# Shaping a minibinder against a BRCT domain

The binder covered a patch of a BRCT domain-containing protein from Synechococcales. On one side of the patch lay a helix carrying an arginine and several acidic residues, and on the other lay glycine-containing loops and a scatter of lysines. The binder, a 71-residue minibinder, met this surface with two helices.

Target sequence: MTINSKISTNSEASDWNPSTVPINTEAFAGLTVVITGKLLCLERADAELLVERAGGSATGSVSGKTDVLVAGDKAGSKLEKAKGLGIEILDEKAFIAKLGIVIP

Starting binder: QELERIEKILYILLDELEDFLFDIIDEFFEKYKGKFSSEYLYRIKYMLKRIVDKIIDFFYYIIYKFFKALQ

Here is the predicted structure of the unmutated complex.
């Protein structure tokens, strides 16, 4: 990756990029995270990238291995399964806060 | 009426479809792990997932507009 140090920045009015935004890189260290539902501020692929950057593992299925579920709007059966298993549930705001992202 | 129930079911199906597509993408790229740089492979995987995100968002929008028009 010869140009990975080159910043692919959004415009100055939109100053955050999921690949480069400063985060707490230990926020999800060793944790298995499932993202479900419709997020307002993030695309799902971006949220998964942020989990990986934070030391976690983003998966598609809720299981006994799942440590955290991040639930967006209109979440379906995965949210109910996580509640039944007693898995920690974060909304998008709590997810962003856990990552330490400051949104201007 | 049953319109709200049908709308809710469609959103749940879209969420499950997105999960399925992401899982397929993950499994496909896992097979090539070790053949290419992991950063290069992850970038391609991420770009594919971004495309899926946009397609799924479009369907959420269509469903929302359809049921709003019925109200």
């Amino acid at each position: 990756m010869t140009i990975n140090s080159k910043i692919s920045t959004n415009s100055e009015a939109s100053d955050w990029n999921p690949s480069t935004v400063p985060i707490n890189t230990e926020a999800f260290a060793g944790l298995t995270v499932v993202i479900t539902g419709k997020l307002l501020c993030l695309e799902r692929a971006d949220a998964e990238l942020l989990v990986e950057r934070a030391g976690g593992s983003a998966t598609g299925s809720v299981s006994g291995k799942t440590d955290v579920l991040v639930a967006g709007d209109k979440a379906g059966s995965k949210l109910e399964k996580a509640k039944g298993l007693g898995i920690e549930i974060l909304d998008e705001k709590a997810f962003i806060a856990k990552l330490g992202i400051v949104i201007p | 009426q049953e319109l709200e129930r049908i709308e809710k079911i469609l959103y749940i199906l879209l969420d499950e479809l997105e999960d399925f597509l992401f899982d397929i993408i993950d499994e496909f790229f896992e097979k090539y792990k070790g053949k290419f740089s992991s950063e290069y492979l992850y970038r391609i995987k991420y770009m594919l997932k971004r495309i899926v995100d946009k397609i799924i968002d479009f369907f959420y929008y269509i469903i929302y507009k359809f049921f709003k028009a019925l109200q």

Every structure and every shift in binding described here came from computation, not experiment. Each step mutated the running best and was compared with it.

## The target's acidic helix and neighbouring loop

Step 1 changed Y to K at position 46 and K to Y at position 49, both in the binder's second helix. Y46 had rested on the target's A45, D46 and L49 and hydrogen-bonded to D46, while binder K49 had formed a salt bridge with target E48. The variant was expected to be a weaker binder and was dropped. It could not be placed reliably on the target, perhaps because it gave up both an aromatic cover and a charge pair.

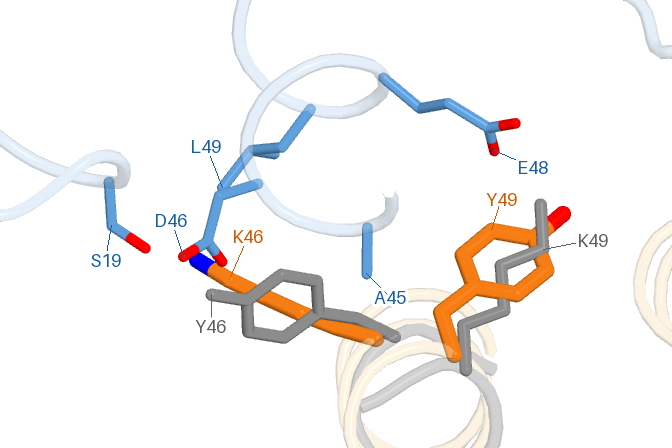
Y to K at position 46 and K to Y at position 49, laid onto the earlier pose near target A45, D46, E48 and L49, with old side chains gray, new ones orange and target residues blue. Throughout, dashed lines are the polar contacts of just the one model drawn; the text goes by what most predictions agree on, which may be fewer bonds.

Step 2 changed D to N at position 15, in the first helix, where the aspartate had hydrogen-bonded to target T36 and the backbone of G37. A much stronger binder was expected, and it became the running best. N15 kept the bond to G37, added one to target R44 and lay against K74. An amide can donate as well as accept hydrogen bonds, and it probably cost less to bury here than a charge.

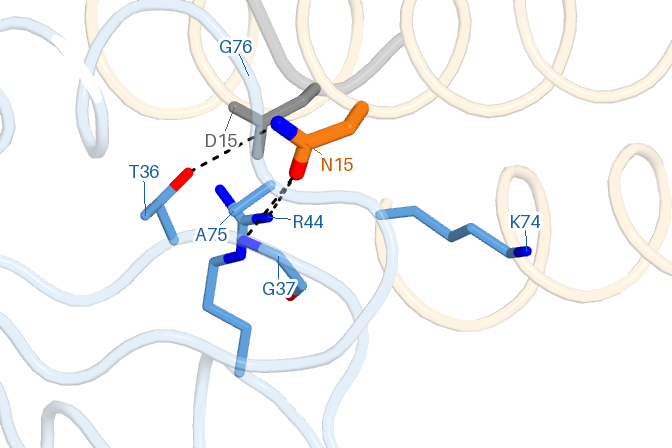
D to N at position 15, with target T36, G37, R44 and K74.

## Around the target's R44

Step 3 made three mutations: D to P at position 19, F to M at position 22 and D to G at position 23. Binder D19 had engaged the target's T36, R44 and K78, F22 had covered R44, A45 and E48, and D23 had touched G60 and paired with K78. This design was expected to be a far weaker binder and was discarded. Its placement was uncertain. Salt bridges were removed, and proline and glycine both tend to destabilize a helix.

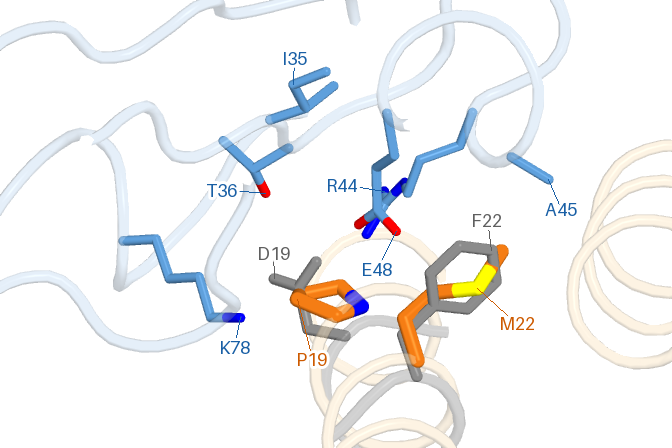
D to P at position 19 and F to M at position 22, laid onto the earlier pose near target T36, R44, A45, E48 and K78.

In step 4 the mutations were Y to Q at position 11, I to T at position 12 and F to N at position 22. Binder Y11 had leaned on target K74, I12 had grazed K74 and G76, and F22 had covered R44, A45 and E48. The prediction was for a much weaker binder, so the running best stayed. No dependable pose emerged, possibly because polar groups had replaced so much nonpolar surface.

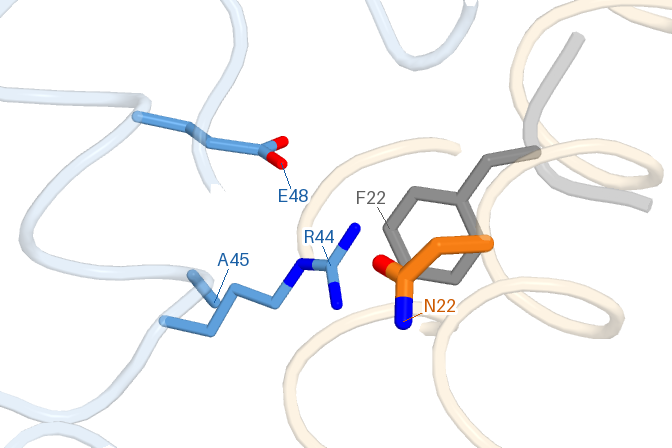
F to N at position 22, with target R44, A45 and E48.

Step 5 changed Y to S at position 42, where the ring had lain on target L49 and E52. Expected binding stayed about the same, and the mutation was not kept. The serine made no lasting contact, which suggested that this edge contributed little.

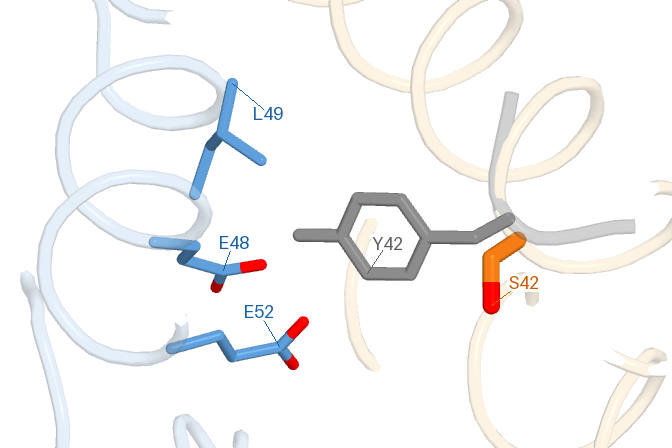
Y to S at position 42, with target E48, L49 and E52.

Step 6 combined E to H at position 18, D to N at position 19 and D to L at position 53. Binder E18 and D19 had both formed salt bridges with target R44, and D53, close to target E43, had hydrogen-bonded to the backbone of R44 and A45. The result was expected to be a far weaker binder and was set aside. The model could not settle how it sat. Stripping the acids from around R44 was a plausible cause, though no one mutation could be blamed.

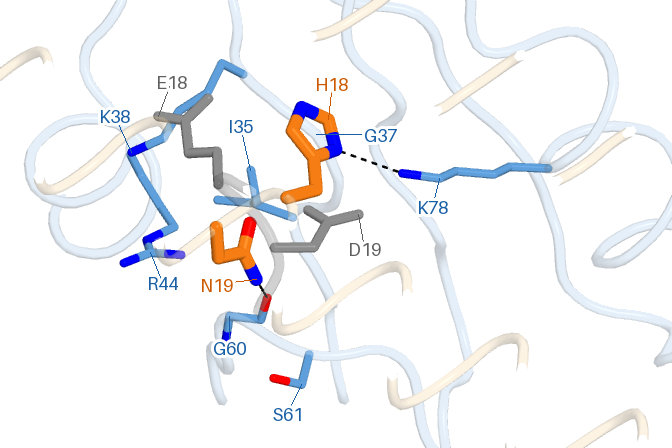
D to N at position 19 and E to H at position 18, with target K38, R44 and K78.

Step 7 changed D to S at position 57. The aspartate had paired with target K38 but also sat near the like-charged E43. Neither a stronger nor a weaker binder was expected, and D57 stayed. The serine hydrogen-bonded to K38, so the lost attraction and the relieved repulsion may have cancelled.

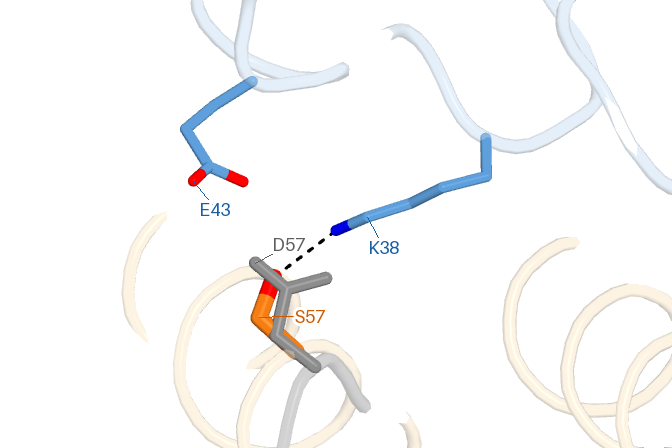
D to S at position 57, with target K38 and E43.

Step 8 brought D to E at position 19, F to D at position 22 and K to R at position 49. The old residues had touched the target's T36, R44 and K78 (from D19), R44, A45 and E48 (from F22) and E48 (from K49). A much weaker binder was expected, and it was not pursued. Its contacts could not be trusted, but putting an acid in place of a ring beside target E48 may have been costly.

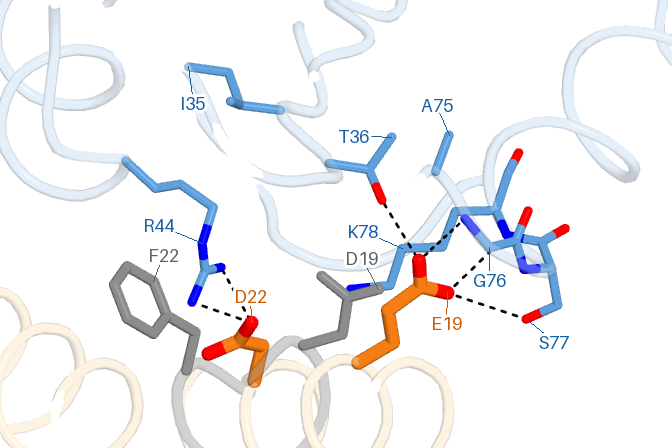
D to E at position 19 and F to D at position 22, with target T36, R44 and K78.

Step 9 changed E to Q at position 18 and F to Y at position 22. Binder E18 had lain against target R44 in a salt bridge, and F22 had spanned R44, A45 and E48. Expected to be a stronger binder, this design became the running best. Q18 still touched R44, now with a hydrogen bond, and Y22 stayed on R44 and E48 while bonding to the backbone of A45. Keeping the ring and adding a polar anchor may have helped, although the two mutations were not tested apart.

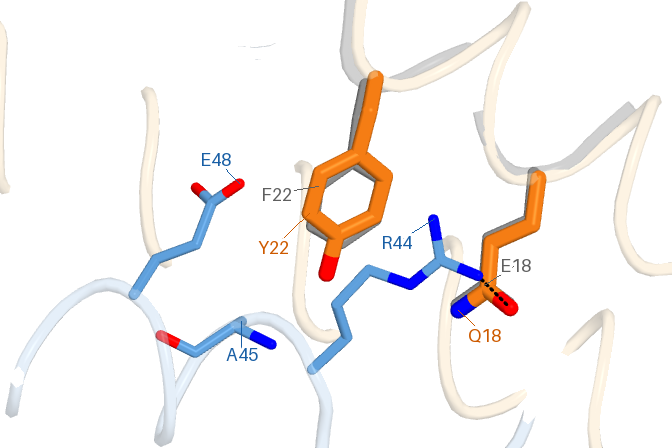
F to Y at position 22 and E to Q at position 18, with target R44, A45 and E48.

Step 10 changed D to E at position 23, whose only contact by then was a salt bridge with target K78. The prediction again pointed to a stronger binder, and E23 was carried forward. It kept the bridge and also rested on target G60 and K78, while binder D26 gained a hydrogen bond to the G60 backbone. The longer side chain apparently reached this surface more easily.

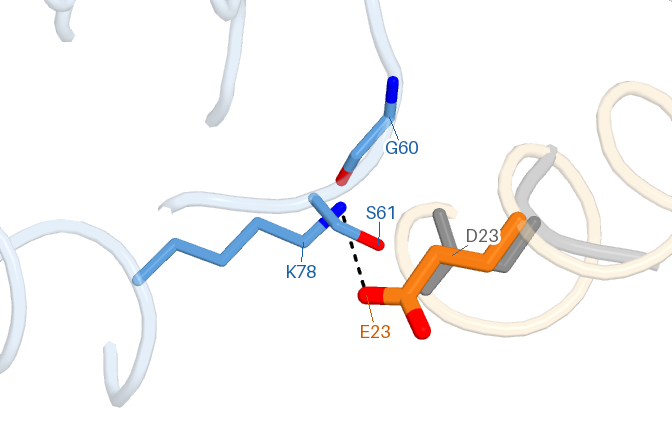
D to E at position 23, with target G60, S61 and K78.

## Toward the target's K38 and K74

Step 11 changed L to V at position 14, D to N at position 57 and Y to R at position 60. Binder L14 had no regular target contact, D57 had sat between target K38 and E43, and Y60 had lain on K38. The variant was expected to be a stronger binder and took over as the running best. V14 stayed off the target, N57 hydrogen-bonded to E43, and R60 lay on K38 despite their like charges. Binder K8 and I12 also settled against target K74, and N15 changed partners. Turning a repulsion into a hydrogen bond may have helped, but the credit could not be divided.

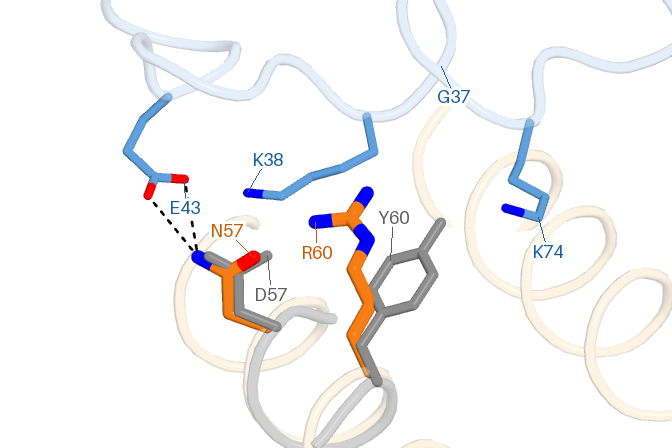
D to N at position 57 and Y to R at position 60, with target K38, E43 and K74.

Step 12 changed F to M at position 59, a second-helix residue with no sustained target contact. Expected binding was essentially unchanged, and F59 remained. The methionine did not engage the target either.

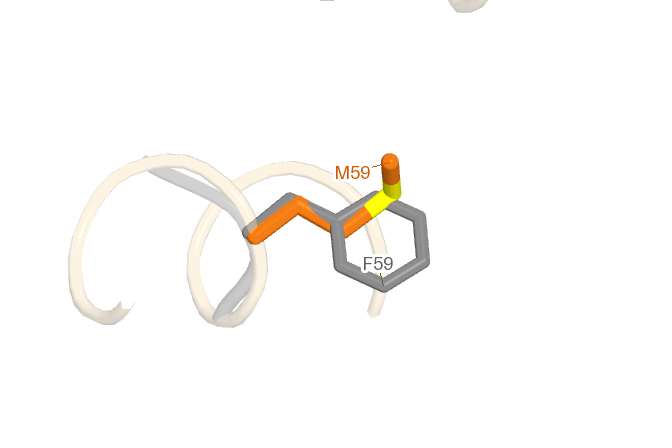
F to M at position 59, with no target residue near enough to draw.

Step 13 changed N to Q at position 15, Q to V at position 18 and K to W at position 49. Binder N15 had touched target G37 and bonded to the backbone of D73 and K74, Q18 had rested on R44, and K49 had paired with E48. This was expected to be a far weaker binder and was rejected. No credible binding arrangement was found. A longer amide at position 15, lost polar groups or the bulk of tryptophan could each have contributed.

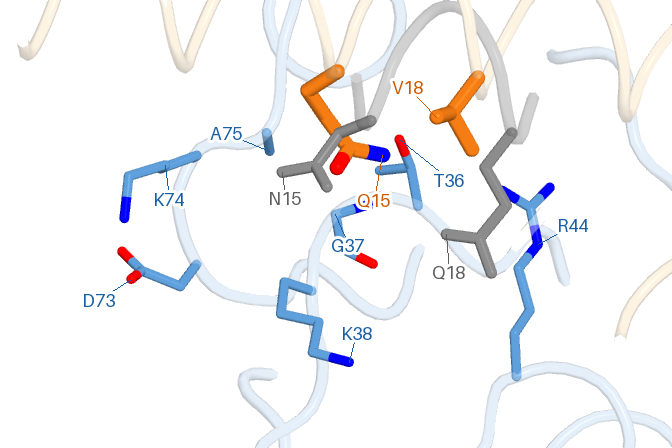
N to Q at position 15 and Q to V at position 18, with target G37, R44, D73 and K74.

Step 14 changed Q to S at position 1, K to D at position 8 and R to E at position 60. Binder Q1 had been clear of the target, while K8 had lain against target K74 and R60 against K38, each beside a like charge. A stronger binder was expected, and all three mutations were kept. S1 stayed clear, D8 formed a salt bridge with K74, and E60 formed one with K38. Binder N15 also regained its bonds to target G37 and R44. Better charge matching was a likely explanation.

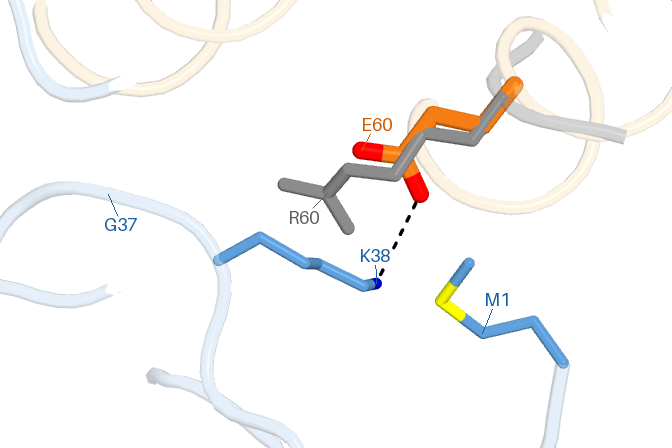
R to E at position 60, with target M1, G37 and K38.

Step 15 changed E to R at position 60, removing the salt bridge with target K38. The variant was expected to bind about as well, and E60 stayed. The arginine still lay on K38, and binder N15 shifted partners again. The charge at position 60 therefore seemed to matter little, which pointed to D8 as the likelier source of the previous gain.

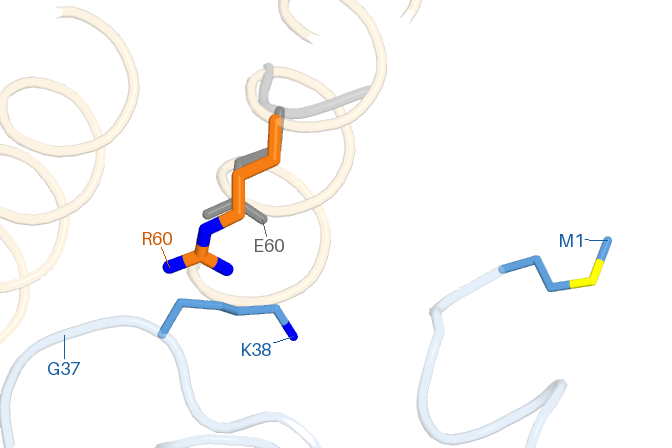
E to R at position 60, with target M1, G37 and K38.

Step 16 changed I to M at position 6, which had made no consistent contact with the target. No real change in binding was expected, and the running best stood. M6 likewise remained outside the interface.

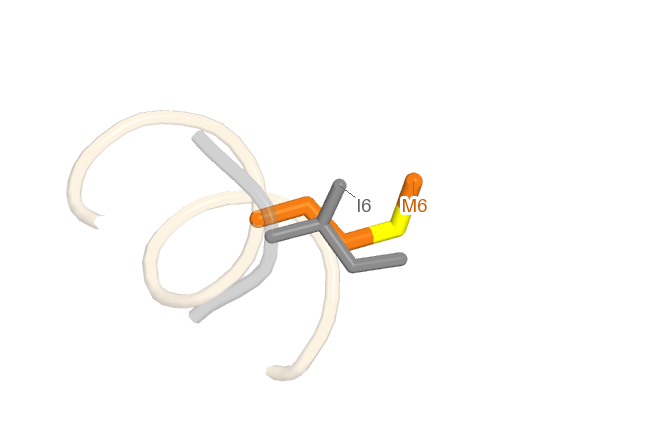
I to M at position 6, with no target residue within drawing range.

Step 17 changed D to E at position 8, K to R at position 49 and E to Y at position 60. The old residues had formed salt bridges with target K74, E48 and K38, respectively. The combination was expected to be a weaker binder and was dropped. E8 and R49 kept their bridges, Y60 merely rested on K38, and binder N57 lost a hydrogen bond to that lysine. These contacts did not clearly explain the decline, since step 15 had removed the K38 bridge at little cost.

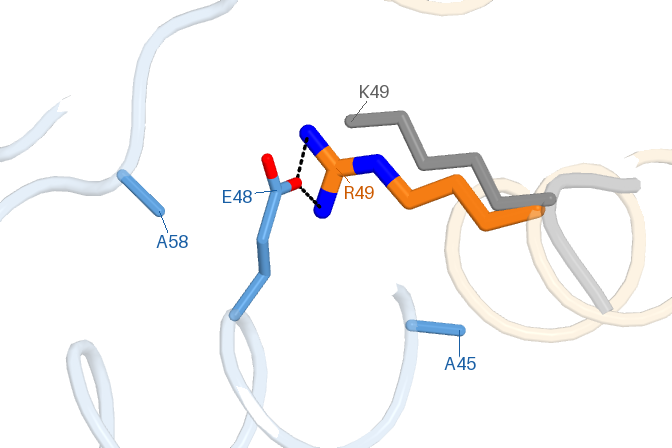
K to R at position 49, with target A45, E48 and A58.

Step 18 changed Y to L at position 11, where the ring had leaned on target K74. The expectation was for a comparable binder, so Y11 was retained. Leucine touched K74 too, suggesting that a nonpolar side chain was enough.

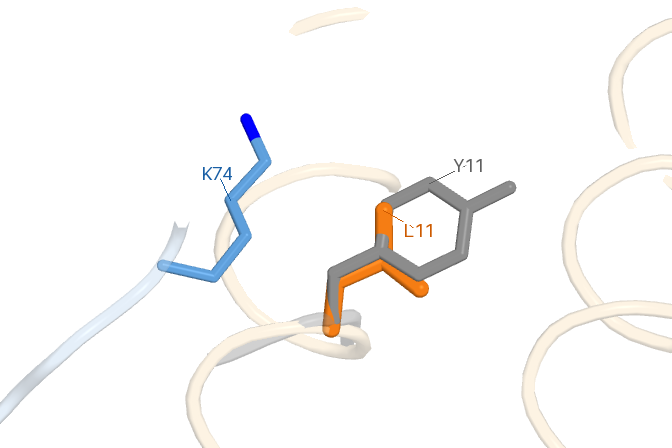
Y to L at position 11, with target K74.

Step 19 changed R to D at position 43 and E to R at position 60. Binder R43 had not been in steady touch with the target, and E60 had paired with target K38. Predicted binding held roughly level, and neither mutation was kept. D43 stayed off the target, while R60 lay on K38 near the similarly charged R44, consistent with a tolerant position.

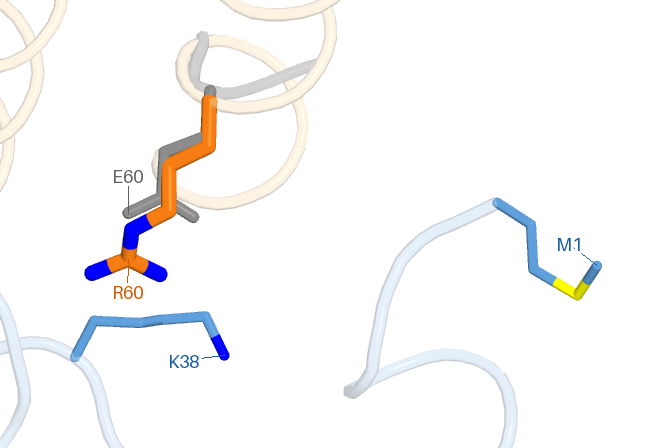
E to R at position 60, with target M1 and K38.

## The whole interface

The best design overall came from step 14. It had a confidently modelled interface and was expected to be a much stronger binder than the start.

Final binder: SELERIEDILYILVNELQDFLYEIIDEFFEKYKGKFSSEYLYRIKYMLKRIVDKIINFFEYIIYKFFKALQ

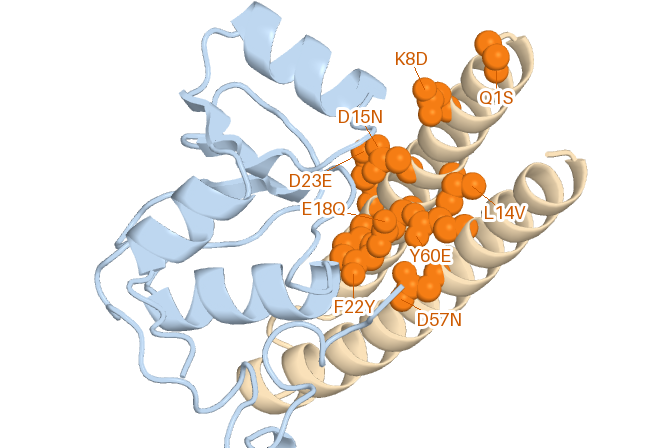
The final complex, with the target pale blue, the binder pale orange and side chains that differ from the start as orange spheres.

The predictions favored a polar rim around the target's R44, made by binder N15, Q18, D19 and D53, with an aromatic ring at position 22. The clearest single gain came from a neutral amide at position 15. Acids suited the target's lysines, with glutamate at position 23 reaching K78 and aspartate at position 8 probably helping at K74. Binder Y46, K49 and N57 complemented the target's D46, E48 and E43, though their individual worth was not established. Positions 6, 11, 42, 43, 59 and 60 tolerated substitution.

The predictions disfavored helix-breaking residues at the interface, loss of the ring at position 22, and replacement of D19 or K49. Each of these was tried only alongside other mutations, so they remained cautions rather than rules.